Q: What surface does this nanobody cover on its target, a bacterial HPt domain-containing protein?

Target sequence: MTQSGYTVTVAKDLADLIPSFMSNRRKELETLRTALAASDFEELRRLGHRMKGAGSSYGFDLVSTIGKTIEDAAKASDAATIGSNLDTYEDYLAKVEIVYE

Starting nanobody: QWQLVESGGGLVQAGGSLRLSCTASGFISSLKGVGWYRQTAGNEREWVAFISSKGGTLYADSVKGRFTISRDNAKNTVYLQMNSLKPEDTAVYYCAASLGDVSPDDDDEYDYWGQGTPVTVSS

Computed backbone of the complex, before any changes:
Amino acid sequence: MTQSGYTVTVAKDLADLIPSFMSNRRKELETLRTALAASDFEELRRLGHRMKGAGSSYGFDLVSTIGKTIEDAAKASDAATIGSNLDTYEDYLAKVEIVYE
Amino acid sequence: QWQLVESGGGLVQAGGSLRLSCTASGFISSLKGVGWYRQTAGNEREWVAFISSKGGTLYADSVKGRFTISRDNAKNTVYLQMNSLKPEDTAVYYCAASLGDVSPDDDDEYDYWGQGTPVTVSS
Repeated sequence: MTQSGYTVTVAKDLADLIPSFMSNRRKELETLRTALAASDFEELRRLGHRMKGAGSSYGFDLVSTIGKTIEDAAKASDAATIGSNLDTYEDYLAKVEIVYE
Repeated sequence: QWQLVESGGGLVQAGGSLRLSCTASGFISSLKGVGWYRQTAGNEREWVAFISSKGGTLYADSVKGRFTISRDNAKNTVYLQMNSLKPEDTAVYYCAASLGDVSPDDDDEYDYWGQGTPVTVSS
């Protein structure tokens, strides 16, 4: 799915939106870490659900997969799974390469 | 300054179609993007679709393949064509727009909102 990192293809018509999308993903990561530290599993579930939709809509499949995993883990109050997925998300956001077509 | 007015909502049988319109008081070519949201009572607004100033489109998974967003700059109107409607599509539909950079999925980033147009899909 990726090479030395992660690659996502985005339509050129959407290129202007990508800086804001990525900035919101980084803000989202901070909000998720805060909610996890507070054991706020309902907030984690809501954020995971939103993250799943945002990833899917832009074709950032790993964002969508992580969002779904966080949503499901939050329903089960599984803090450890959420924590490991936030670490994966942080690594992904640092490494993802975006190709415009 | 900017006003958005939705129209085209109504009652429709499952499997039917509706076309929603969102008409702006200013030139829609000046907006970075226009999105559609929907809301049922007691729930947060759910993002549905988005069209950028350059014509790029994005859709929520729940509506992909069934809904199509388009724009007509001459009429200052964005359309949401809703096909193969399901009872779960029942909601009040809102259009929203931004002059600045916006993430389609973040309703806090939109500058302007319409009043909403109700859609009811009966089984």

A: It covers a helical face where the target's Leu14, Leu17 and Tyr58 offer hydrophobic surface, alongside acidic Asp13 and Asp16 and basic Arg25 and Arg46. Numbering runs sequentially along each chain, without an antibody scheme. All structures and binding effects here are computed, not measured.

Q: What does Gly56Tyr + Ser103Gly do to the binder?

A: The variant scores below its parent, the starting design. Gly56 in CDR2 grazes the target's Asp13 and Leu14, and Ser103 in CDR3 lies near its Ser20 and Phe21. The variant cannot be placed reliably, so contacts cannot say which change is responsible.

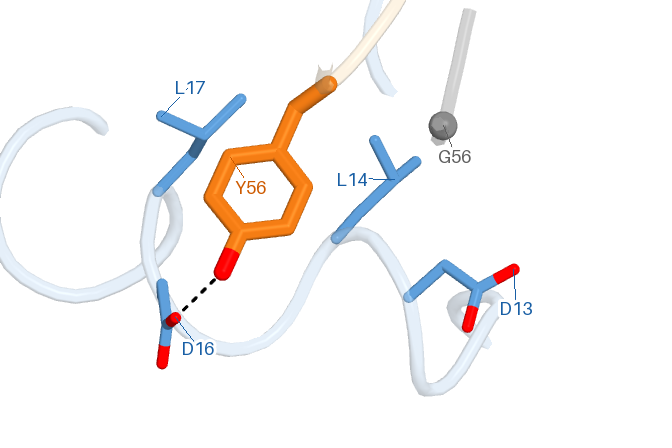
Gly56Tyr beside target Asp13, Leu14, Asp16 and Leu17, with the old residue gray, the new one orange and the target's residues blue. Only one of the repeated predictions is pictured each time, with dashes for its possible hydrogen bonds; the text follows the consensus of the predictions, so the two can differ.

Q: And Phe50Ser + Tyr59Arg, both in CDR2?

A: Computed binding hardly moves, so the parent stays. Serine gives up Phe50's packing against target Leu17, while position 59 only skims target Ser57 either way. Binder Ser103 gains contacts with the target's Ser20, Phe21 and Tyr58, which may compensate.

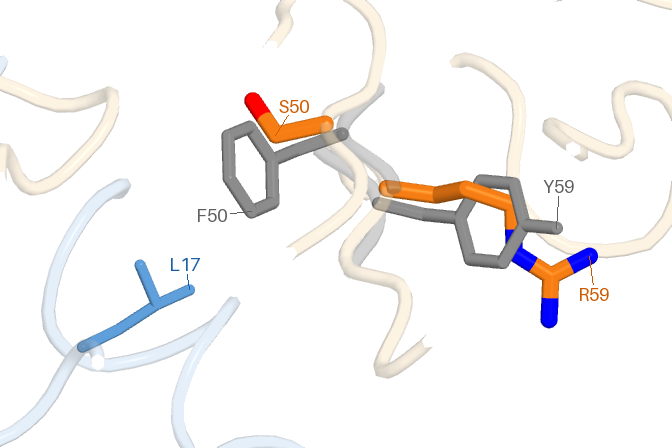
Phe50Ser + Tyr59Arg with target Leu17.

Q: What about Ser103Asn?

A: It scores level with the parent and is not kept. Asparagine turns a glancing contact with target Ser20 into a hydrogen bond, which perhaps only replaces bonds to water.

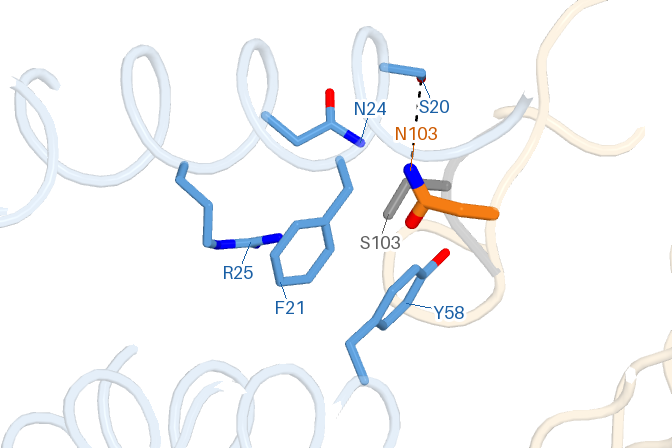
Ser103Asn among target Ser20, Phe21, Asn24, Arg25 and Tyr58.

Q: How does Asp101Lys, a charge reversal in CDR3, fare?

A: The predicted effect is neutral, and aspartate stays. Both side chains merely brush target Ser20, suggesting that charge matters little here.

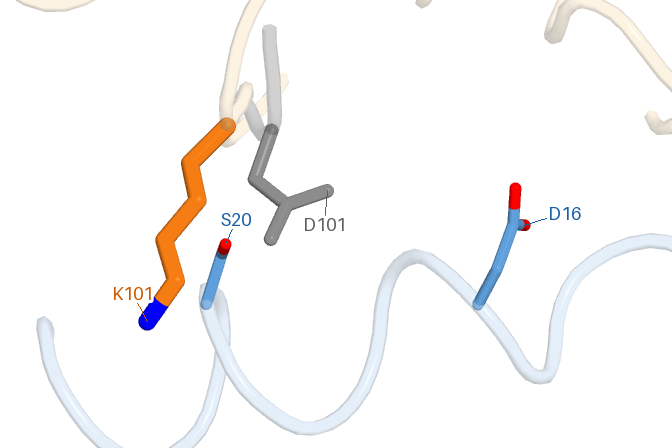
Asp101Lys near target Asp16 and Ser20.

Q: What happens with Gly100Lys + Pro104Val in the same loop?

A: The pair outperforms the parent in silico and is carried forward. Val104 keeps proline's packing against target Tyr58 and adds a backbone hydrogen bond to it, plausibly because valine has the amide hydrogen that proline lacks. Position 100 has no lasting target contact before or after. The binder's Ser52 and Lys64 lose hydrogen bonds to the target backbone. This variant alone cannot divide the credit.

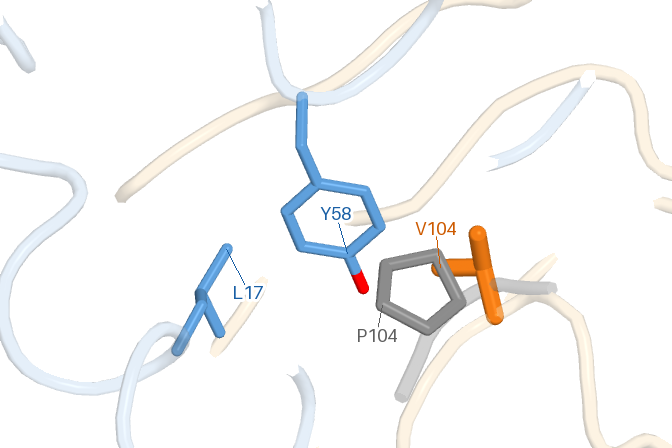
Pro104Val with target Leu17 and Tyr58.

Q: And Gly56Ala?

A: Computed binding goes up sharply, making this the parent. Alanine still touches target Asp13 and Leu14 lightly and now just reaches Leu17. Farther away, binder Glu44 packs and forms a salt bridge with target Arg46. The local difference is small for such a gain; the methyl group may steady CDR2, since alanine is less flexible than glycine.

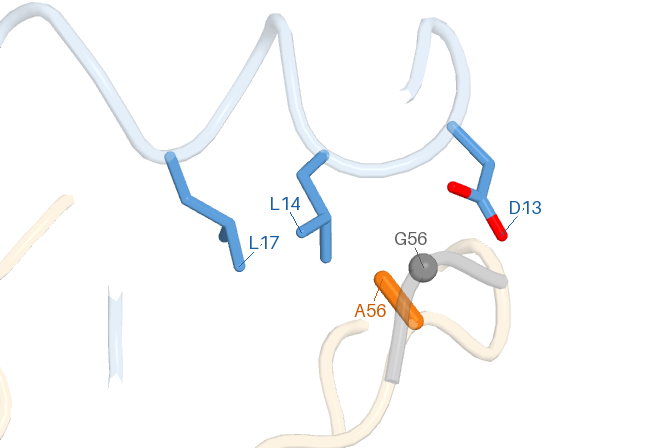
Gly56Ala beside target Asp13, Leu14 and Leu17.

Q: What does the reversion Val104Pro do?

A: It scores far below the parent, so valine stays. Proline still rests against target Tyr58, but the backbone hydrogen bond disappears, as do neighboring CDR3 contacts with target Ser20 and Asn24. This isolates valine's contribution and suggests that the bond helps seat the loop.

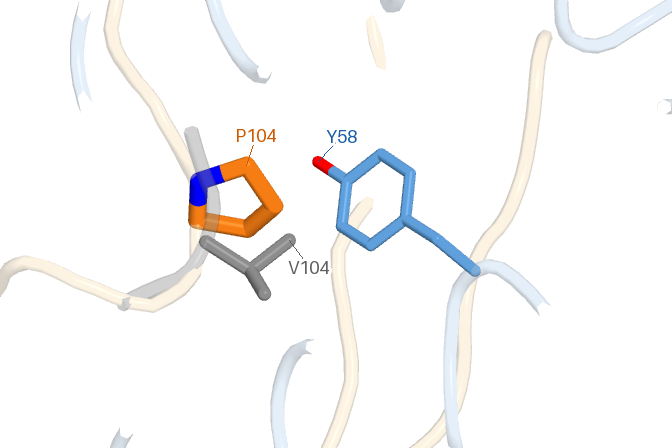
Val104Pro with target Tyr58.

Q: How about Leu58Trp in CDR2?

A: It is predicted to bind much more weakly and is dropped. The binder's Leu58 nestles among the target's Leu14, Leu17 and Tyr58. Tryptophan may be too bulky for that space, though the variant has no dependable pose to confirm it.

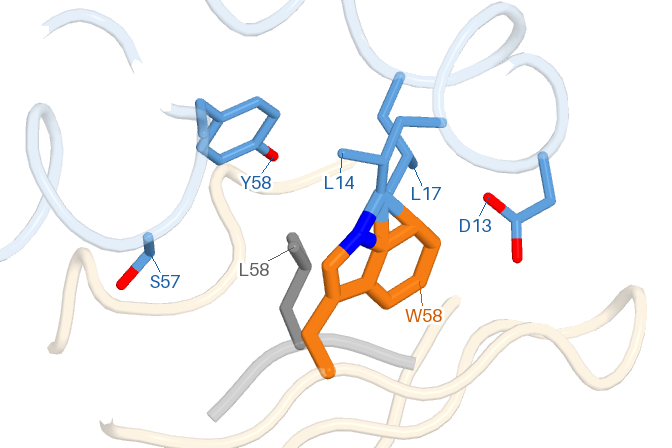
Leu58Trp among target Asp13, Leu14, Leu17, Ser57 and Tyr58.

Q: What comes of Asp101Tyr?

A: This variant is predicted to bind more tightly and becomes the parent. Where aspartate only brushes target Ser20, tyrosine lies against target Asp16 and Leu17, although binder Val102 loses a backbone hydrogen bond to that serine. Since lysine makes no difference here, the ring's packing is a likelier cause than removal of the negative charge.

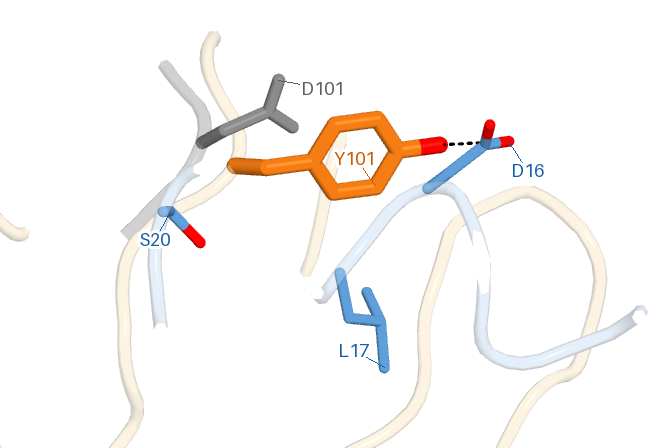
Asp101Tyr with target Asp16, Leu17 and Ser20.

Q: And Ser98Ala + Val102Pro, also in CDR3?

A: Computed binding is about the same, and the parent stands. Position 98 makes no steady contact either way, and proline, like valine, only skims the target around Ser20 and Tyr58. Shifts elsewhere may cancel: binder Val104 gains packing against target Leu17, for instance, while binder Leu58 loses it.

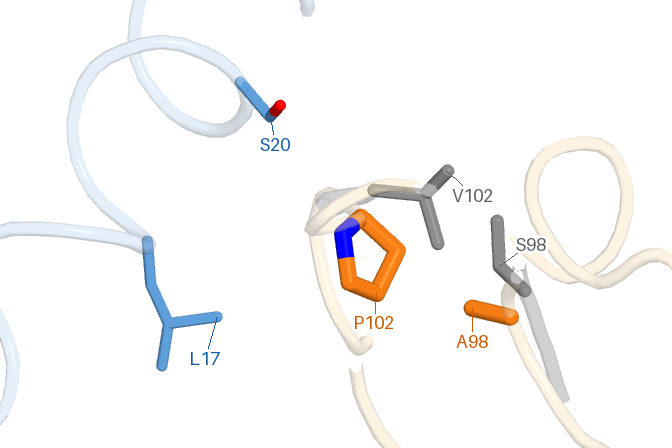
Ser98Ala + Val102Pro with target Leu17 and Ser20.

Q: What does Leu58His give?

A: A strongly negative predicted effect, so leucine stays. No trustworthy pose emerges, but a polar ring is probably a poor substitute for leucine against the target's Leu14, Leu17 and Tyr58.

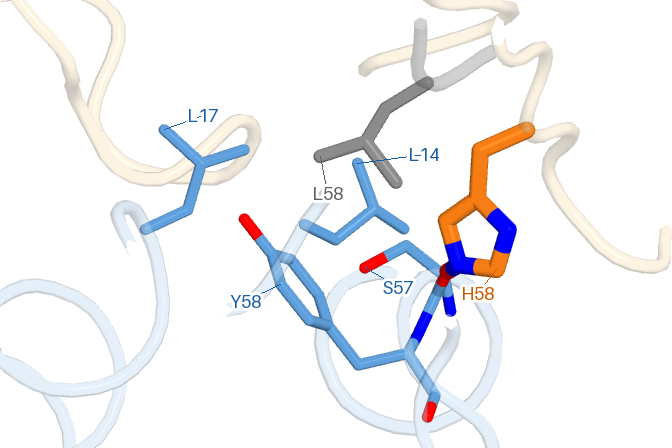
Leu58His among target Leu14, Leu17, Ser57 and Tyr58.

Q: How does Ser52Thr in CDR2 compare?

A: It underperforms the parent in silico and is set aside. Threonine's extra methyl turns a light touch on target Leu17 into packing, and the binder also gains contacts with target Asp13 and Ser20. The contacts do not explain the decline.

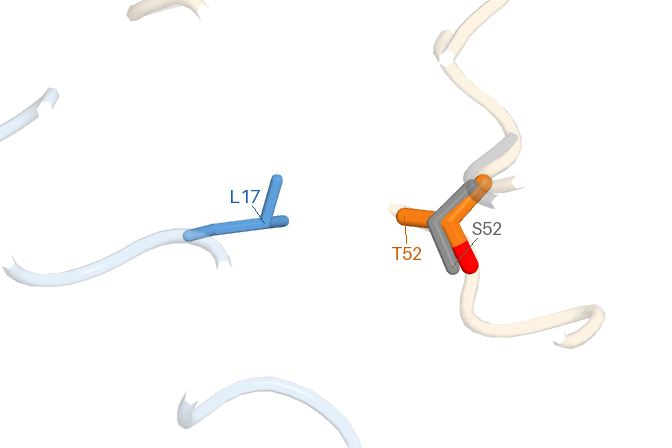
Ser52Thr beside target Leu17.

Q: What about Glu109Asp in CDR3?

A: Computed binding goes down, so glutamate remains. Glu109 just reaches target Lys27, whereas the shorter aspartate holds no steady contact. A weaker attraction between the charges is a possible reason.

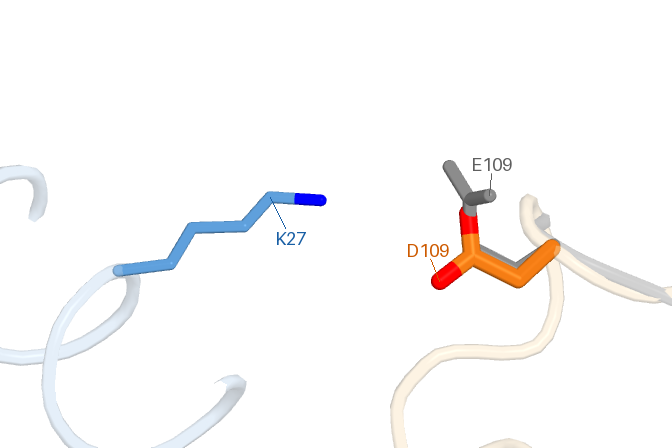
Glu109Asp with target Lys27.

Q: And Ala56Val + Asp105Phe?

A: The pair scores far below the parent, and neither change is kept. Valine presses more closely than alanine against target Asp13 and Leu14. In CDR3, Asp105 makes a salt bridge with target Arg25, a hydrogen bond to Asn24 and a backbone hydrogen bond to Arg50. Phenylalanine loses these and lies against the target's Phe21, Arg25, Arg50 and Ala54, while binder Asp106 loses its salt bridge to target Lys27. Breaking this polar network is a plausible cause, but valine could share the blame.

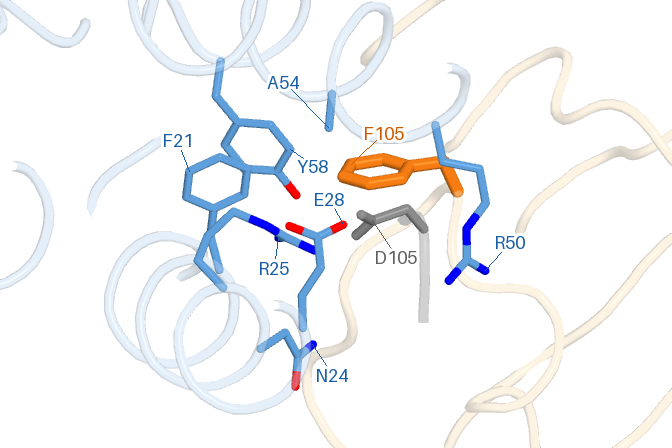
Asp105Phe among target Phe21, Asn24, Arg25, Arg50 and Ala54.

Q: What happens on reverting Lys100Gly?

A: Computed binding goes down steeply, so lysine is retained. Neither residue has a stable target contact, yet with glycine, binder Leu58 loses target Leu17 and binder Asp105 loses its hydrogen bond to target Asn24, despite some gains elsewhere. The effect looks indirect, perhaps because glycine leaves CDR3 too flexible.

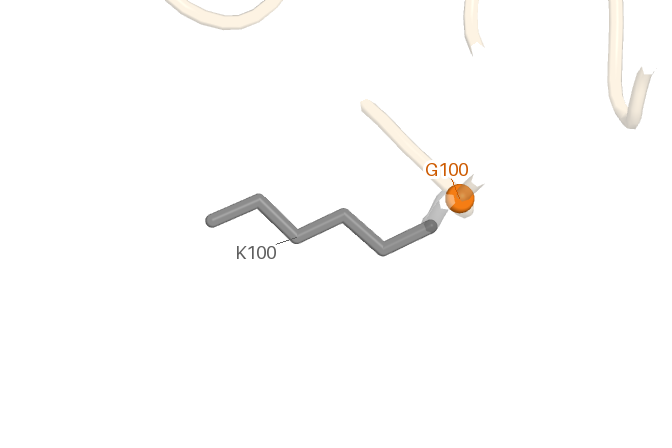
Lys100Gly, with no target residue close enough to draw.

Q: And Leu58Asp?

A: It underperforms by a wide margin in silico, and the parent is unchanged. The variant has no reliable pose. Aspartate would presumably replace leucine's packing against target Leu14, Leu17 and Tyr58 with a charge that is costly to bury.

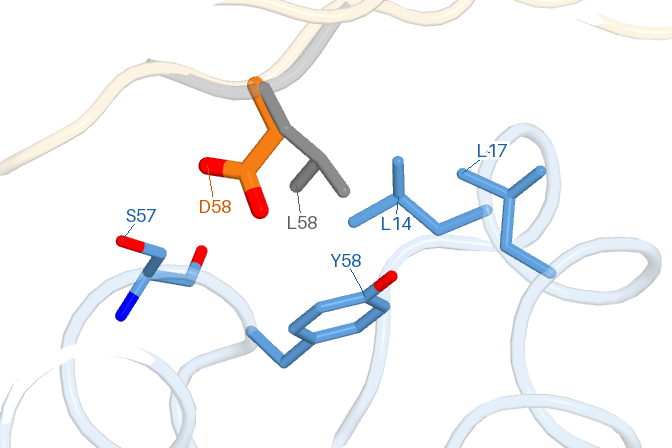
Leu58Asp laid onto the parent's pose, with target Leu14, Leu17, Ser57 and Tyr58.

Q: Which design comes out best overall?

A: The one carrying Gly56Ala + Gly100Lys + Asp101Tyr + Pro104Val. It is predicted to bind much more tightly than the start, with a confidently modelled interface.

Final sequence: QWQLVESGGGLVQAGGSLRLSCTASGFISSLKGVGWYRQTAGNEREWVAFISSKGATLYADSVKGRFTISRDNAKNTVYLQMNSLKPEDTAVYYCAASLKYVSVDDDDEYDYWGQGTPVTVSS

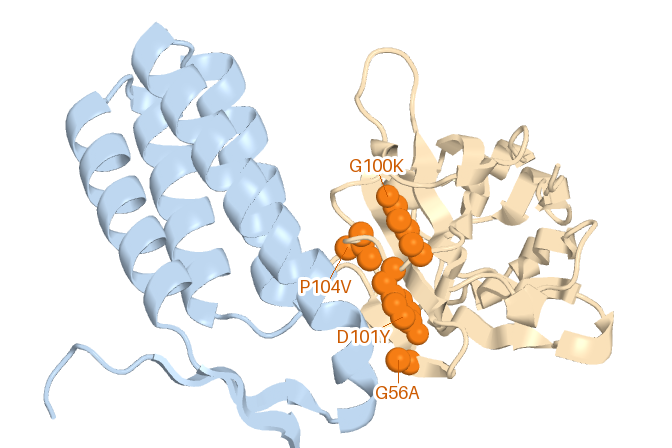
The final complex, with the target pale blue, the binder pale orange and side chains that differ from the start as orange spheres.

Q: So what does this target want from a binder?

A: The predictions favor well-fitted nonpolar cover for the target's Leu14, Leu17 and Tyr58. On the binder, that means leucine at 58, a tyrosine ring at 101, and valine at 104, which both packs and hydrogen-bonds through its backbone.

They also favor complementary charges around that patch. The binder's Asp105, Asp106, Asp107 and framework Glu44 pair with the target's Arg25, Lys27, Arg50 and Arg46 respectively, and binder Lys54 pairs with target Asp16, though no variant isolates these bridges. Alanine at binder position 56 and lysine at 100 are much preferred to glycine, possibly for holding the loops in shape.

The binder changes they disfavor are tryptophan, histidine or aspartate at 58, proline at 104, threonine at 52, the shorter acid at 109, and valine at 56 combined with phenylalanine at 105. Extra contacts alone do not guarantee tighter predicted binding.